# Shaping a nanobody against a PepSY domain protein

The target is a PepSY domain-containing protein from the Rhizobium/Agrobacterium group.

Target sequence: MVRPQVLDGVKSGRYRSLREVLANVNMPEGSRLIDVDLRHMTGGDFYLLTIKDVSGRFRTLKVDARTGKPP

Starting nanobody binder, numbered sequentially along the chain: QVQLQESGGGLVQAGGSLKLSCTASGLTSDVLIMGWFRQIARKKREFVASIVLVDDSTNYLDSVKGRFIISRDDAKNTLYLQMNSLKPEDTAVYYCAAKKLRVRPSPPYEFDYWGQGTQVTVSS

The predicted pose of the binder on its target:
């Protein structure tokens, strides 16, 4: 059985939980979360939050998975 | 193993209602989004509704907004789709789906686990 790196990082406490991240992120007024991914990038590991704003456009918010803060 | 099983489909008159259920087993804490898709005969599967399990944020296909309501019961591990004011064009096979957190980017609405589907037929 192969465990995803994300699960190992959350279980070890290396990544902040998604619940904690969502509680602290500044969502634009009226926007709604529709998707979440994690990406290993130059500069670290980031949650990518896809939101739909009030006009119906998709936007992506990037949060450092280890600190829970914007890059 | 995540397993999804839909129920509640059937034949209904236009203007009527149905409530679909999706019972989930084997869900892990990394499953973040559940949703409903439908496949109209000879067409590509299309998104209908989703719910983010962390905060219950919902999203809907524009043509069903105001008529369909996605909801869930955590105690029963069950996802629902209340379908009201049904139209013949809502006739399709409806699929329950789940998306887990991935280590690589994915397009929106690309889900990992799928049920077998339940037929909904709306007669005029």
């Amino acid at each position: 059985m192969v465990r995803p790196q994300v699960l190992d990082g959350v279980k070890s406490g290396r990544y902040r939980s998604l619940r904690e991240v969502l509680a602290n992120v500044n969502m634009p007024e009226g926007s709604r979360l529709i998707d979440v991914d994690l990406r290993h990038m130059t500069g670290g590991d980031f949650y990518l939050l896809t939101i739909k704003d009030v006009s119906g456009r998709f936007r992506t918010l990037k949060v450092d998975a280890r600190t829970g803060k914007p890059p | 193993q995540v397993q999804l099983q839909e129920s509640g489909g059937g034949l209904v008159q236009a203007g009527g209602s149905l409530k679909l259920s999706c019972t989930a087993s084997g869900l892990t804490s990394d499953v973040l989004i559940m949703g409903w898709f439908r496949q109209i005969a000879r067409k590509k599967r299309e998104f209908v509704a989703s719910i983010v399990l962390v905060d219950d944020s919902t999203n809907y296909l524009d043509s069903v907004k105001g008529r369909f309501i996605i909801s869930r019961d955590d105690a029963k591990n069950t996802l629902y789709l209340q379908m009201n004011s049904l139209k013949p064009e809502d006739t399709a096979v409806y699929y329950c789906a789940a998306k887990k957190l991935r280590v690589r980017p994915s397009p929106p609405y690309e889900f990992d686990y799928w049920g077998q589907g339940t037929q909904v037929t709306v007669s005029s």

All structures and binding outcomes here are computed predictions, and none comes from an assay.

## 1. Binder position 103

Does p.Val103Phe enhance predicted binding to the target? Yes, it does. The starting binder has no reliable docked position, whereas this candidate settles with Phe103, in its CDR3 loop, against the target's Tyr15, Leu38 and His40. A large, flat, nonpolar ring probably covers this patch better than a short valine can. This candidate becomes the template, the best design so far, on which further swaps are made.

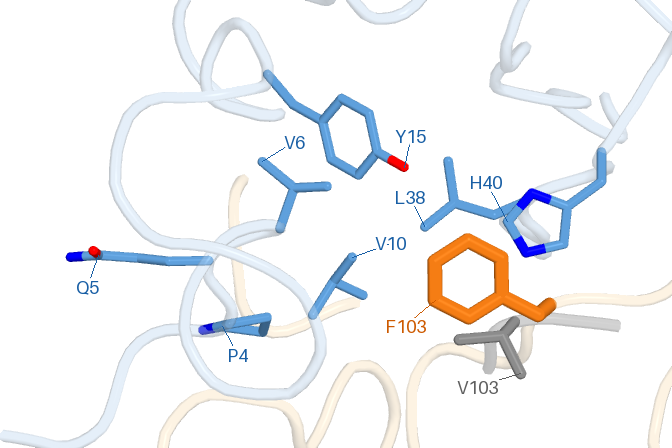
The p.Val103Phe swap near target Tyr15, Leu38 and His40, with the old side chain gray, the new one orange and target residues blue. Only one of the repeated predictions is pictured each time, with dashes for its possible hydrogen bonds; only those that persist from model to model count as bonds in the text.

## 2. Binder positions 57 and 103

How's predicted binding affected by p.Ser57Asp + p.Phe103Tyr? Very negatively. In the template, Ser57 of CDR2 rests against target Leu33 and Phe103 occupies the Tyr15 patch, but this candidate has no dependable placement. Both swaps add polarity at largely nonpolar contacts, and either could be responsible. The template stays.

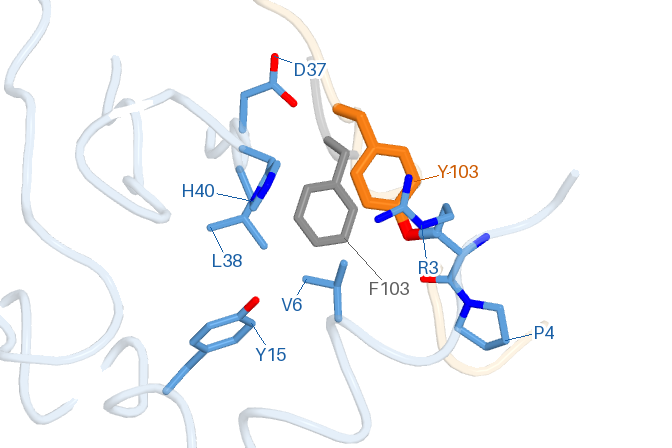
The p.Phe103Tyr swap beside target Tyr15, Leu38 and His40.

## 3. Binder position 103

Is it true that p.Phe103Thr would leave predicted binding unaffected? No, it would drop. The ring's contacts with target Tyr15, Leu38 and His40 give way to an uncertain docking. Threonine is shaped much like the original valine, which suggests that a small branched side chain offers too little surface here. Phe103 remains.

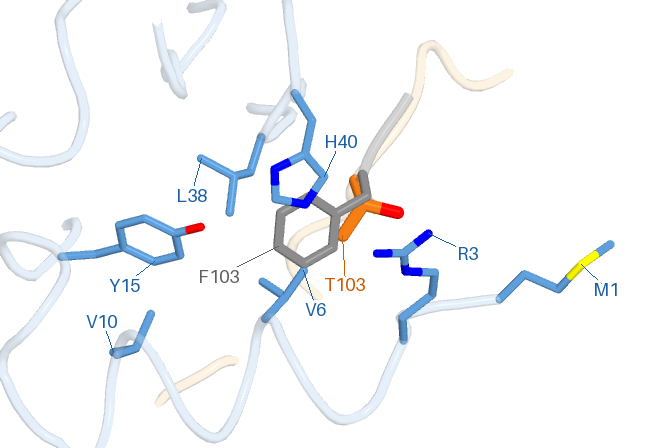
The p.Phe103Thr swap with target Val6, Tyr15, Leu38 and His40.

## 4. Binder positions 103 and 104

Does p.Phe103Asn + p.Arg104Leu enhance modelled binding? No, it reduces it. The template's Arg104 makes a backbone-to-backbone hydrogen bond with target Leu38, right beside the Phe103 contact, while the candidate finds no clear fit. Leucine could still make such a bond, so losing the ring is the likelier cause, though the pair cannot prove it. Neither swap is kept.

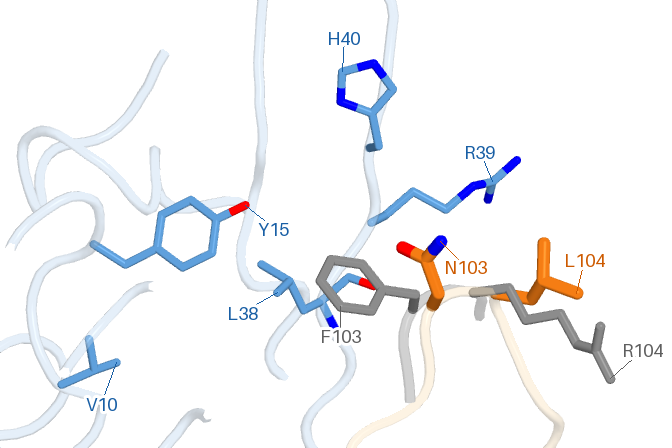
The p.Phe103Asn + p.Arg104Leu swaps near target Tyr15, Leu38, Arg39 and His40.

## 5. Binder position 57

How's predicted binding affected by p.Ser57Asp alone? Very negatively. Serine lies against target Leu33, and with aspartate the binder no longer docks convincingly. Burying a charge beside a leucine probably costs too much, and the space may be tight. This swap is enough to account for the second candidate's decline, leaving tyrosine at 103 unjudged. The template keeps Ser57.

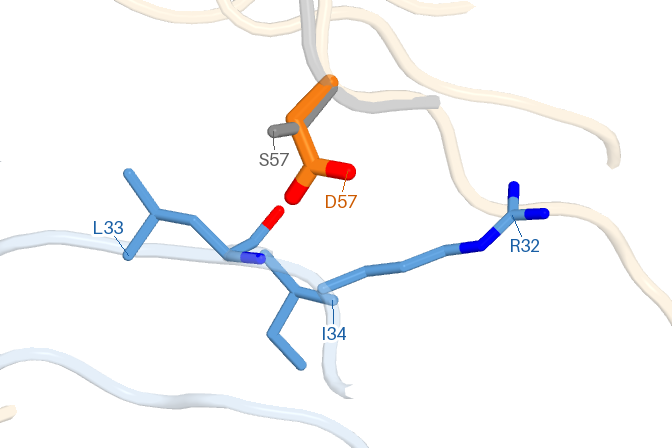
The p.Ser57Asp swap laid onto the template's pose, beside target Arg32, Leu33 and Ile34.

## 6. Binder positions 29 and 103

Is it true that p.Ser29Asp + p.Phe103His would leave computed binding unaffected? No, it would drop sharply. Ser29, in CDR1, shares a backbone hydrogen bond with target Gln5 and touches target Asp8. The candidate has no settled arrangement. Aspartate might repel Asp8, and histidine is a smaller, more polar ring than phenylalanine, but their effects cannot be separated. Both are discarded.

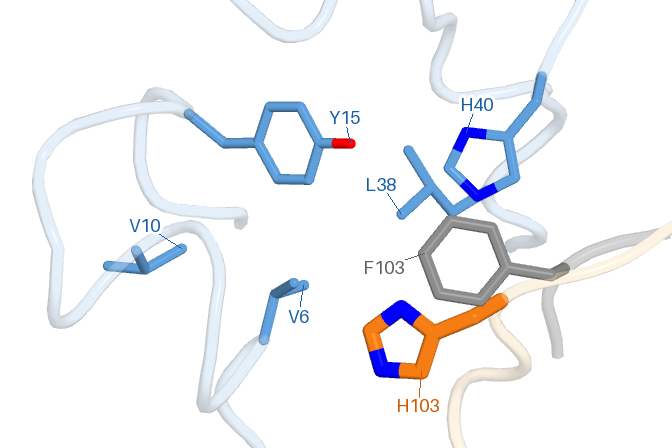
The p.Phe103His swap among target Val6, Tyr15, Leu38 and His40.

## 7. Binder positions 33 and 55

Does p.Ile33Pro + p.Asp55Phe enhance predicted binding? No, it reduces it greatly. In the template, Ile33 of CDR1 leans on target Asp35, and Asp55 of CDR2 just grazes target Leu33. After the swaps, the binder's position is uncertain. Proline may distort the backbone, or phenylalanine may crowd the edge of the interface. The template is unchanged.

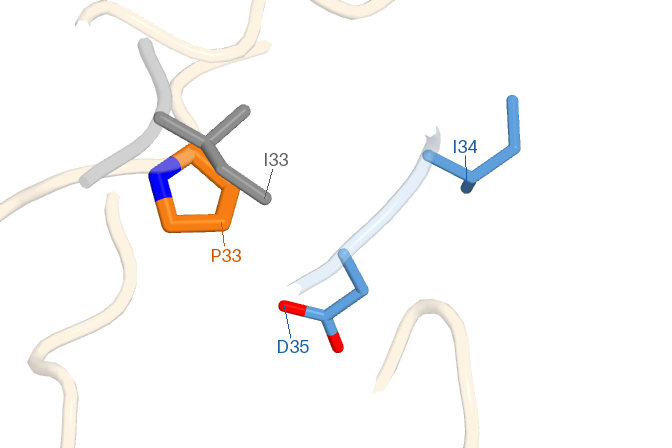
The p.Ile33Pro swap next to target Ile34 and Asp35.

## 8. Binder position 33

How's modelled binding affected by p.Ile33Arg? Very negatively. Since Ile33 touches target Asp35, you might expect arginine to gain a salt bridge, yet no reliable complex emerges. Taken with the proline candidate, this suggests that isoleucine's compact, branched shape matters more than a nearby opposite charge. Ile33 stays.

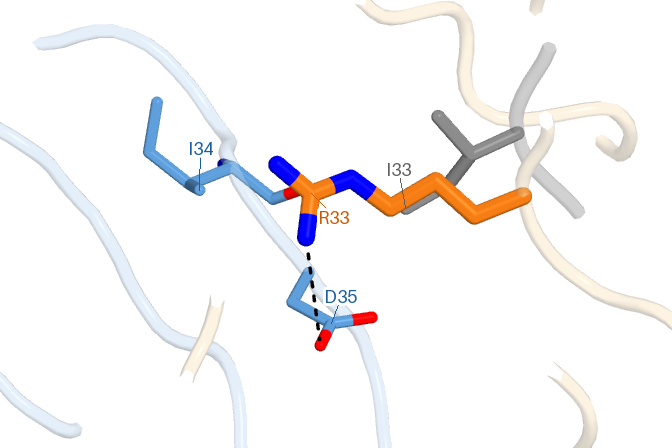
The p.Ile33Arg swap beside target Ile34 and Asp35.

## 9. Binder position 59

Is it true that p.Asn59Trp would leave predicted binding unaffected? No, it would fall steeply. Asn59, in CDR2, sits against target Ile34, and the tryptophan candidate lacks a trustworthy fit. A hydrophobic neighbor does not guarantee room for a double ring, and a modest, neutral polar side chain appears to suit this spot better. The swap is set aside.

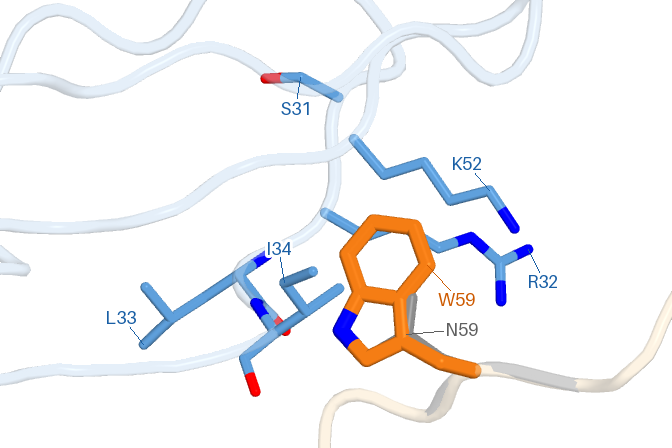
The p.Asn59Trp swap laid onto the template's pose, near target Arg32, Ile34 and Lys52.

## 10. Binder position 57

Does p.Ser57Trp enhance computed binding? No, it reduces it greatly. Serine's contact with target Leu33 is again replaced by an unresolved docking. Charged aspartate and bulky tryptophan both fare badly on their own, so the likely common reason is that little beyond a serine fits against this target strand. Ser57 is retained.

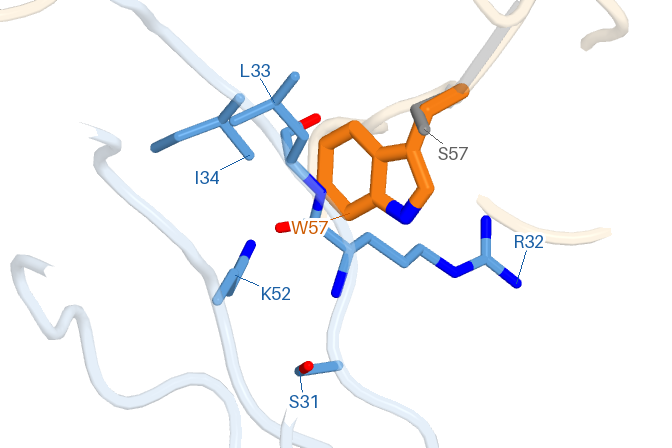
The p.Ser57Trp swap laid onto the template's pose, by target Arg32, Leu33 and Ile34.

## 11. Binder positions 57 and 101

How's predicted binding affected by p.Ser57Trp + p.Leu101Tyr? Very negatively. The template's Leu101, in CDR3, nestles among target Val6, Val36, Asp37 and Leu38, but this candidate cannot be placed with confidence. Tryptophan at 57 already has that effect alone, so we learn only that Tyr101 does not rescue it. The template stands.

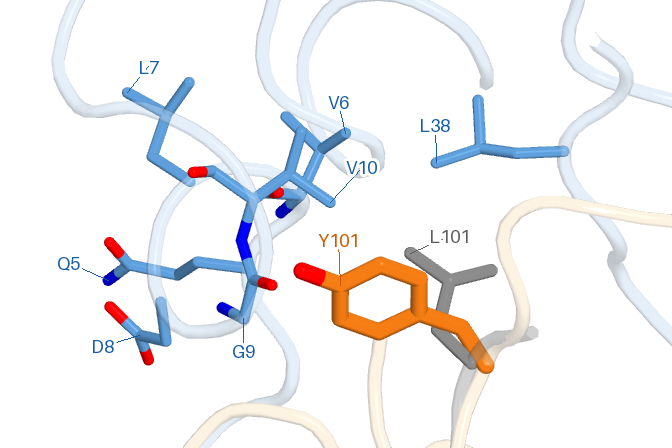
The p.Leu101Tyr swap laid onto the template's pose, near target Val6, Leu7 and Leu38.

## 12. Binder positions 29 and 103

Is it true that p.Ser29Asn + p.Phe103Ser would leave modelled binding unaffected? No, it would drop sharply. With no dependable docking, neither Ser29's contacts with target Gln5 and Asp8 nor the ring's hold on the Tyr15 patch has a clear replacement. A tiny serine probably leaves that patch uncovered, though Asn29 may contribute too. Neither swap carries forward.

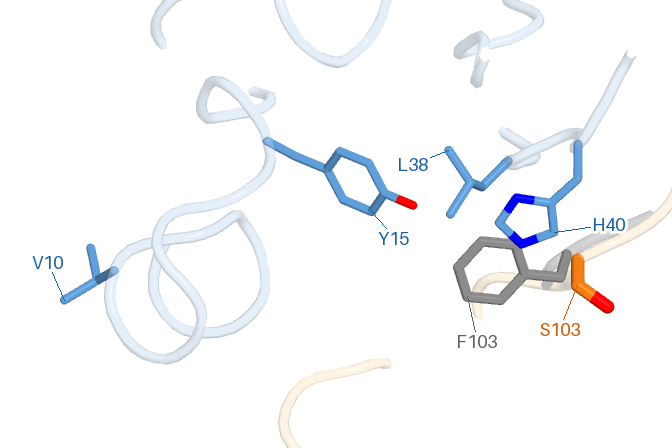
The p.Phe103Ser swap facing target Val10, Tyr15, Leu38 and His40.

## 13. Binder positions 27 and 107

Does p.Leu27Tyr + p.Pro107Gly enhance predicted binding? Yes, it does. In CDR1, Leu27 touches target Val2, whereas Tyr27 finds no consistent partner. In CDR3, proline and glycine at 107 both merely brush target Asp35. Elsewhere, binder Asn59 gains a hydrogen bond to target Arg32, and binder Ser106 loses one to target Asp37.

These contacts do not readily explain the gain. Glycine may let the loop relax, but neither swap is tested alone. This candidate becomes the template.

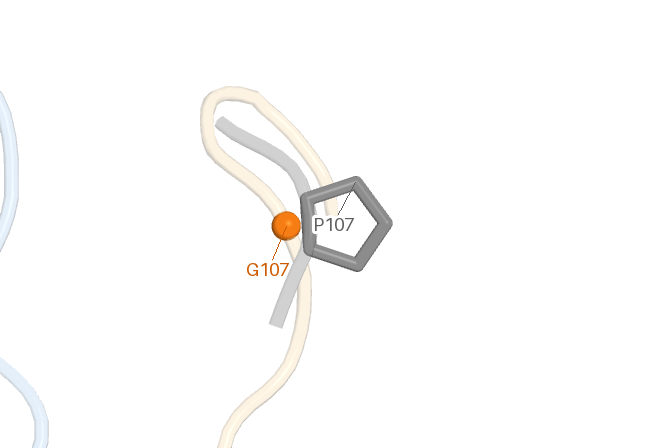
The p.Pro107Gly swap, with no target residue close enough to draw.

## 14. Binder positions 57 and 59

How's computed binding affected by p.Ser57Met + p.Asn59Asp? Very negatively. The template's Asn59 hydrogen-bonds to target Arg32 and Lys52 and touches Ile34, so a negative charge looks attractive there. Yet the candidate has no convincing placement. Methionine may overfill the space by target Leu33, as other replacements for Ser57 seem to, which leaves Asp59's own effect unknown. Both swaps are dropped.

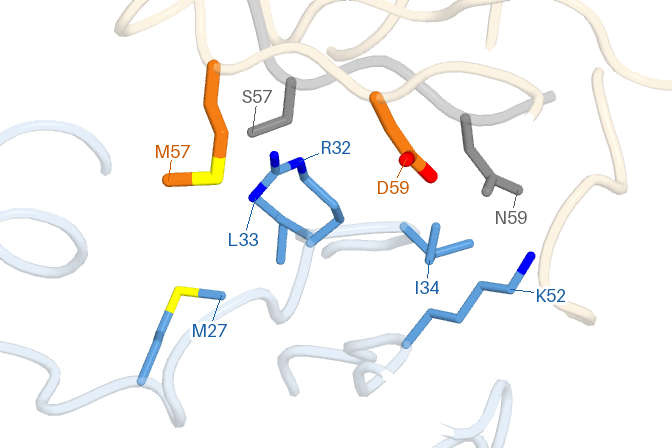
The p.Ser57Met + p.Asn59Asp swaps near target Arg32, Leu33, Ile34 and Lys52.

## 15. Binder position 55

Is it true that p.Asp55Asn would leave predicted binding unaffected? No, it would rise. Aspartate skims target Leu22 and Leu33, and asparagine skims only Leu33. Elsewhere, binder Ser57 gains a hydrogen bond to the backbone of target Leu33, binder Arg104 meets target Asp37, and binder Ser106 bonds to target Arg39. The bond from Asn59 to Arg32 is lost.

Removing a charge beside two leucines while keeping nearly the same size plausibly lets CDR2 sit more comfortably. Asn55 joins the template.

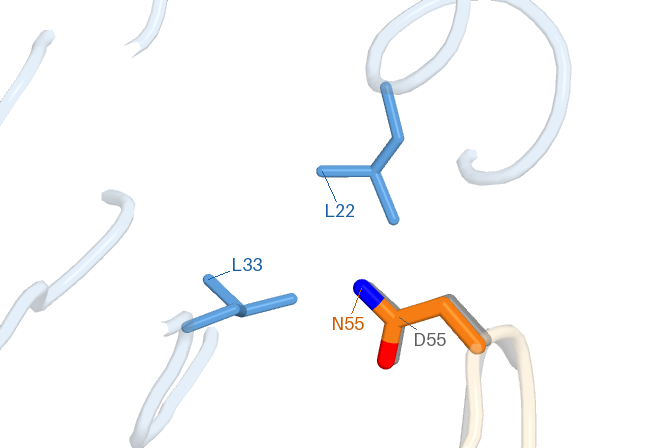
The p.Asp55Asn swap beside target Leu22 and Leu33.

## 16. Binder positions 27 and 104

Does p.Tyr27Leu + p.Arg104Gly enhance modelled binding? Yes, it does. Tyr27 touches target Met1 in the current template, while the restored leucine has no lasting contact. Arg104 gives up a salt bridge with target Asp37, and Gly104 makes a backbone hydrogen bond with target Leu38.

The binder's Ser106 gains a backbone bond to Asp37, and its Pro108 settles on target Asp35. Lost are the links from binder Lys99 to Asp37, Phe103 to target Asp45, and Ser106 to target Arg39. A close backbone fit may be worth more than these salt bridges, although glycine cannot take sole credit. Both swaps enter the template.

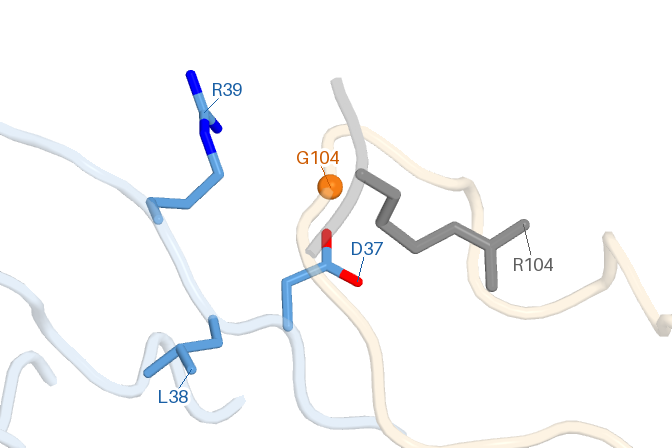
The p.Arg104Gly swap alongside target Asp37, Leu38 and Arg39.

## 17. Binder positions 104 and 109

How's predicted binding affected by p.Gly104Asn + p.Tyr109Asn? Negatively. Asn104 keeps the backbone bond to target Leu38, and position 109 of CDR3 trades a faint contact with target Phe58 for one with Asp35. Binder Lys99 regains its salt bridge with target Asp37, which binder Pro105 now touches too. However, Ser106's backbone bond to Asp37 and Pro108's contact with Asp35 disappear. Either swap may have unseated this part of the loop. The template holds.

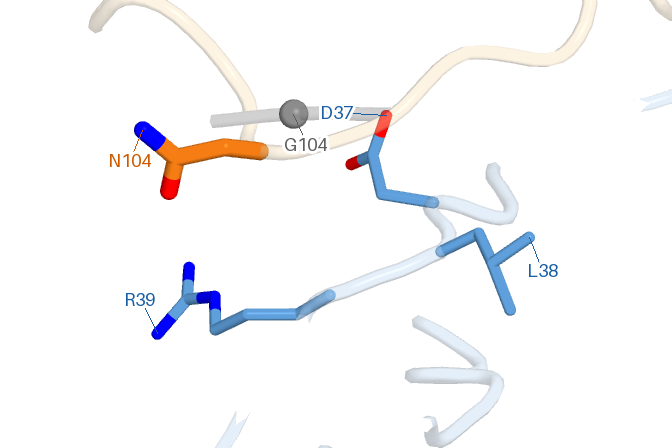
The p.Gly104Asn swap by target Asp37, Leu38 and Arg39.

## 18. Binder positions 103 and 104

Is it true that p.Phe103Val + p.Gly104Arg would leave computed binding unaffected? No, it would drop sharply. The binder shifts on the target. Phe103 reaches target Gln5, Val6, Tyr15, Leu38, Arg39 and His40, but valine keeps only Tyr15, Leu38 and His40. Arg104 loses glycine's backbone bond and only grazes Leu38 and Arg39.

Binder Lys99 again pairs with target Asp37, and binder Leu101 meets Leu38, while the Ser106 backbone bond and Pro108 contact vanish. Restoring both starting residues seems to weaken the anchor and the loop's fit together. The template is kept.

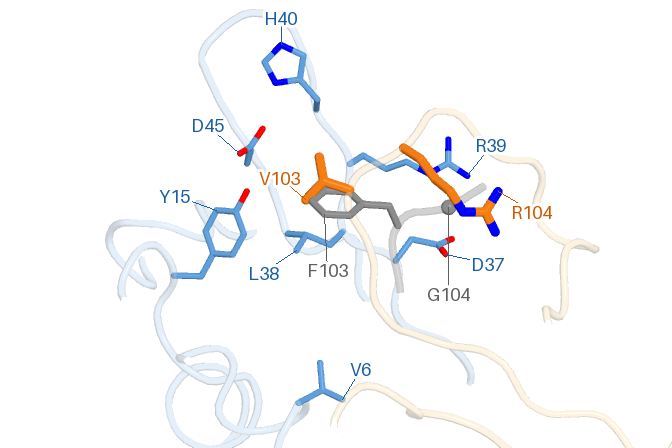
The p.Phe103Val + p.Gly104Arg swaps near target Val6, Tyr15, Leu38, Arg39 and His40.

## The resulting design

The best design is candidate 16, carrying p.Asp55Asn + p.Val103Phe + p.Arg104Gly + p.Pro107Gly. It is predicted to bind far better than the starting nanobody, with moderate confidence in the modelled interface.

Its sequence: QVQLQESGGGLVQAGGSLKLSCTASGLTSDVLIMGWFRQIARKKREFVASIVLVNDSTNYLDSVKGRFIISRDDAKNTLYLQMNSLKPEDTAVYYCAAKKLRFGPSGPYEFDYWGQGTQVTVSS

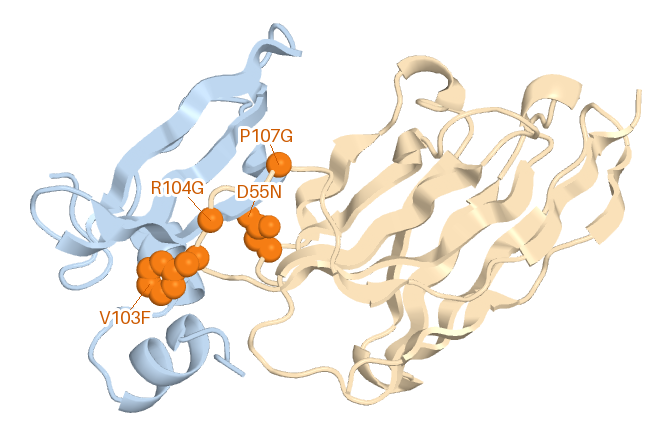
The whole final complex, with the target pale blue, the binder pale orange and side chains that differ from the start as orange spheres.

## What this target wants

The predictions favor a binder that follows the target strand from Arg32 to His40. In CDR3, they favor phenylalanine at 103 as a nonpolar anchor on the target's Tyr15, Leu38 and His40 patch, with Leu101 against target Val6 and Val36. Binder Arg102 and Gly104 pair with the backbone of target Leu38, Ser106 hydrogen-bonds to target Asp37, and Lys99 and Pro108 meet target Asp35. Glycines at 104 and 107 appear helpful, though each arrives with another swap.

In CDR1 and CDR2, the predictions favor compact, uncharged side chains along this strand: Ile33 against target Asp35, Asn55 and Ser57 by target Leu33, and Asn59 by target Ile34 and Lys52. Binder Val54 adds nonpolar contact with the helix bearing target Leu18 and Leu22.

They argue against small side chains at 103, bulk at 57 or 59, negative charge at 55 or 57, and arginine at 33. They also caution against chasing salt bridges with target Asp37, since candidates that form one can have weaker predicted binding than the design whose CDR3 backbone bonds to it.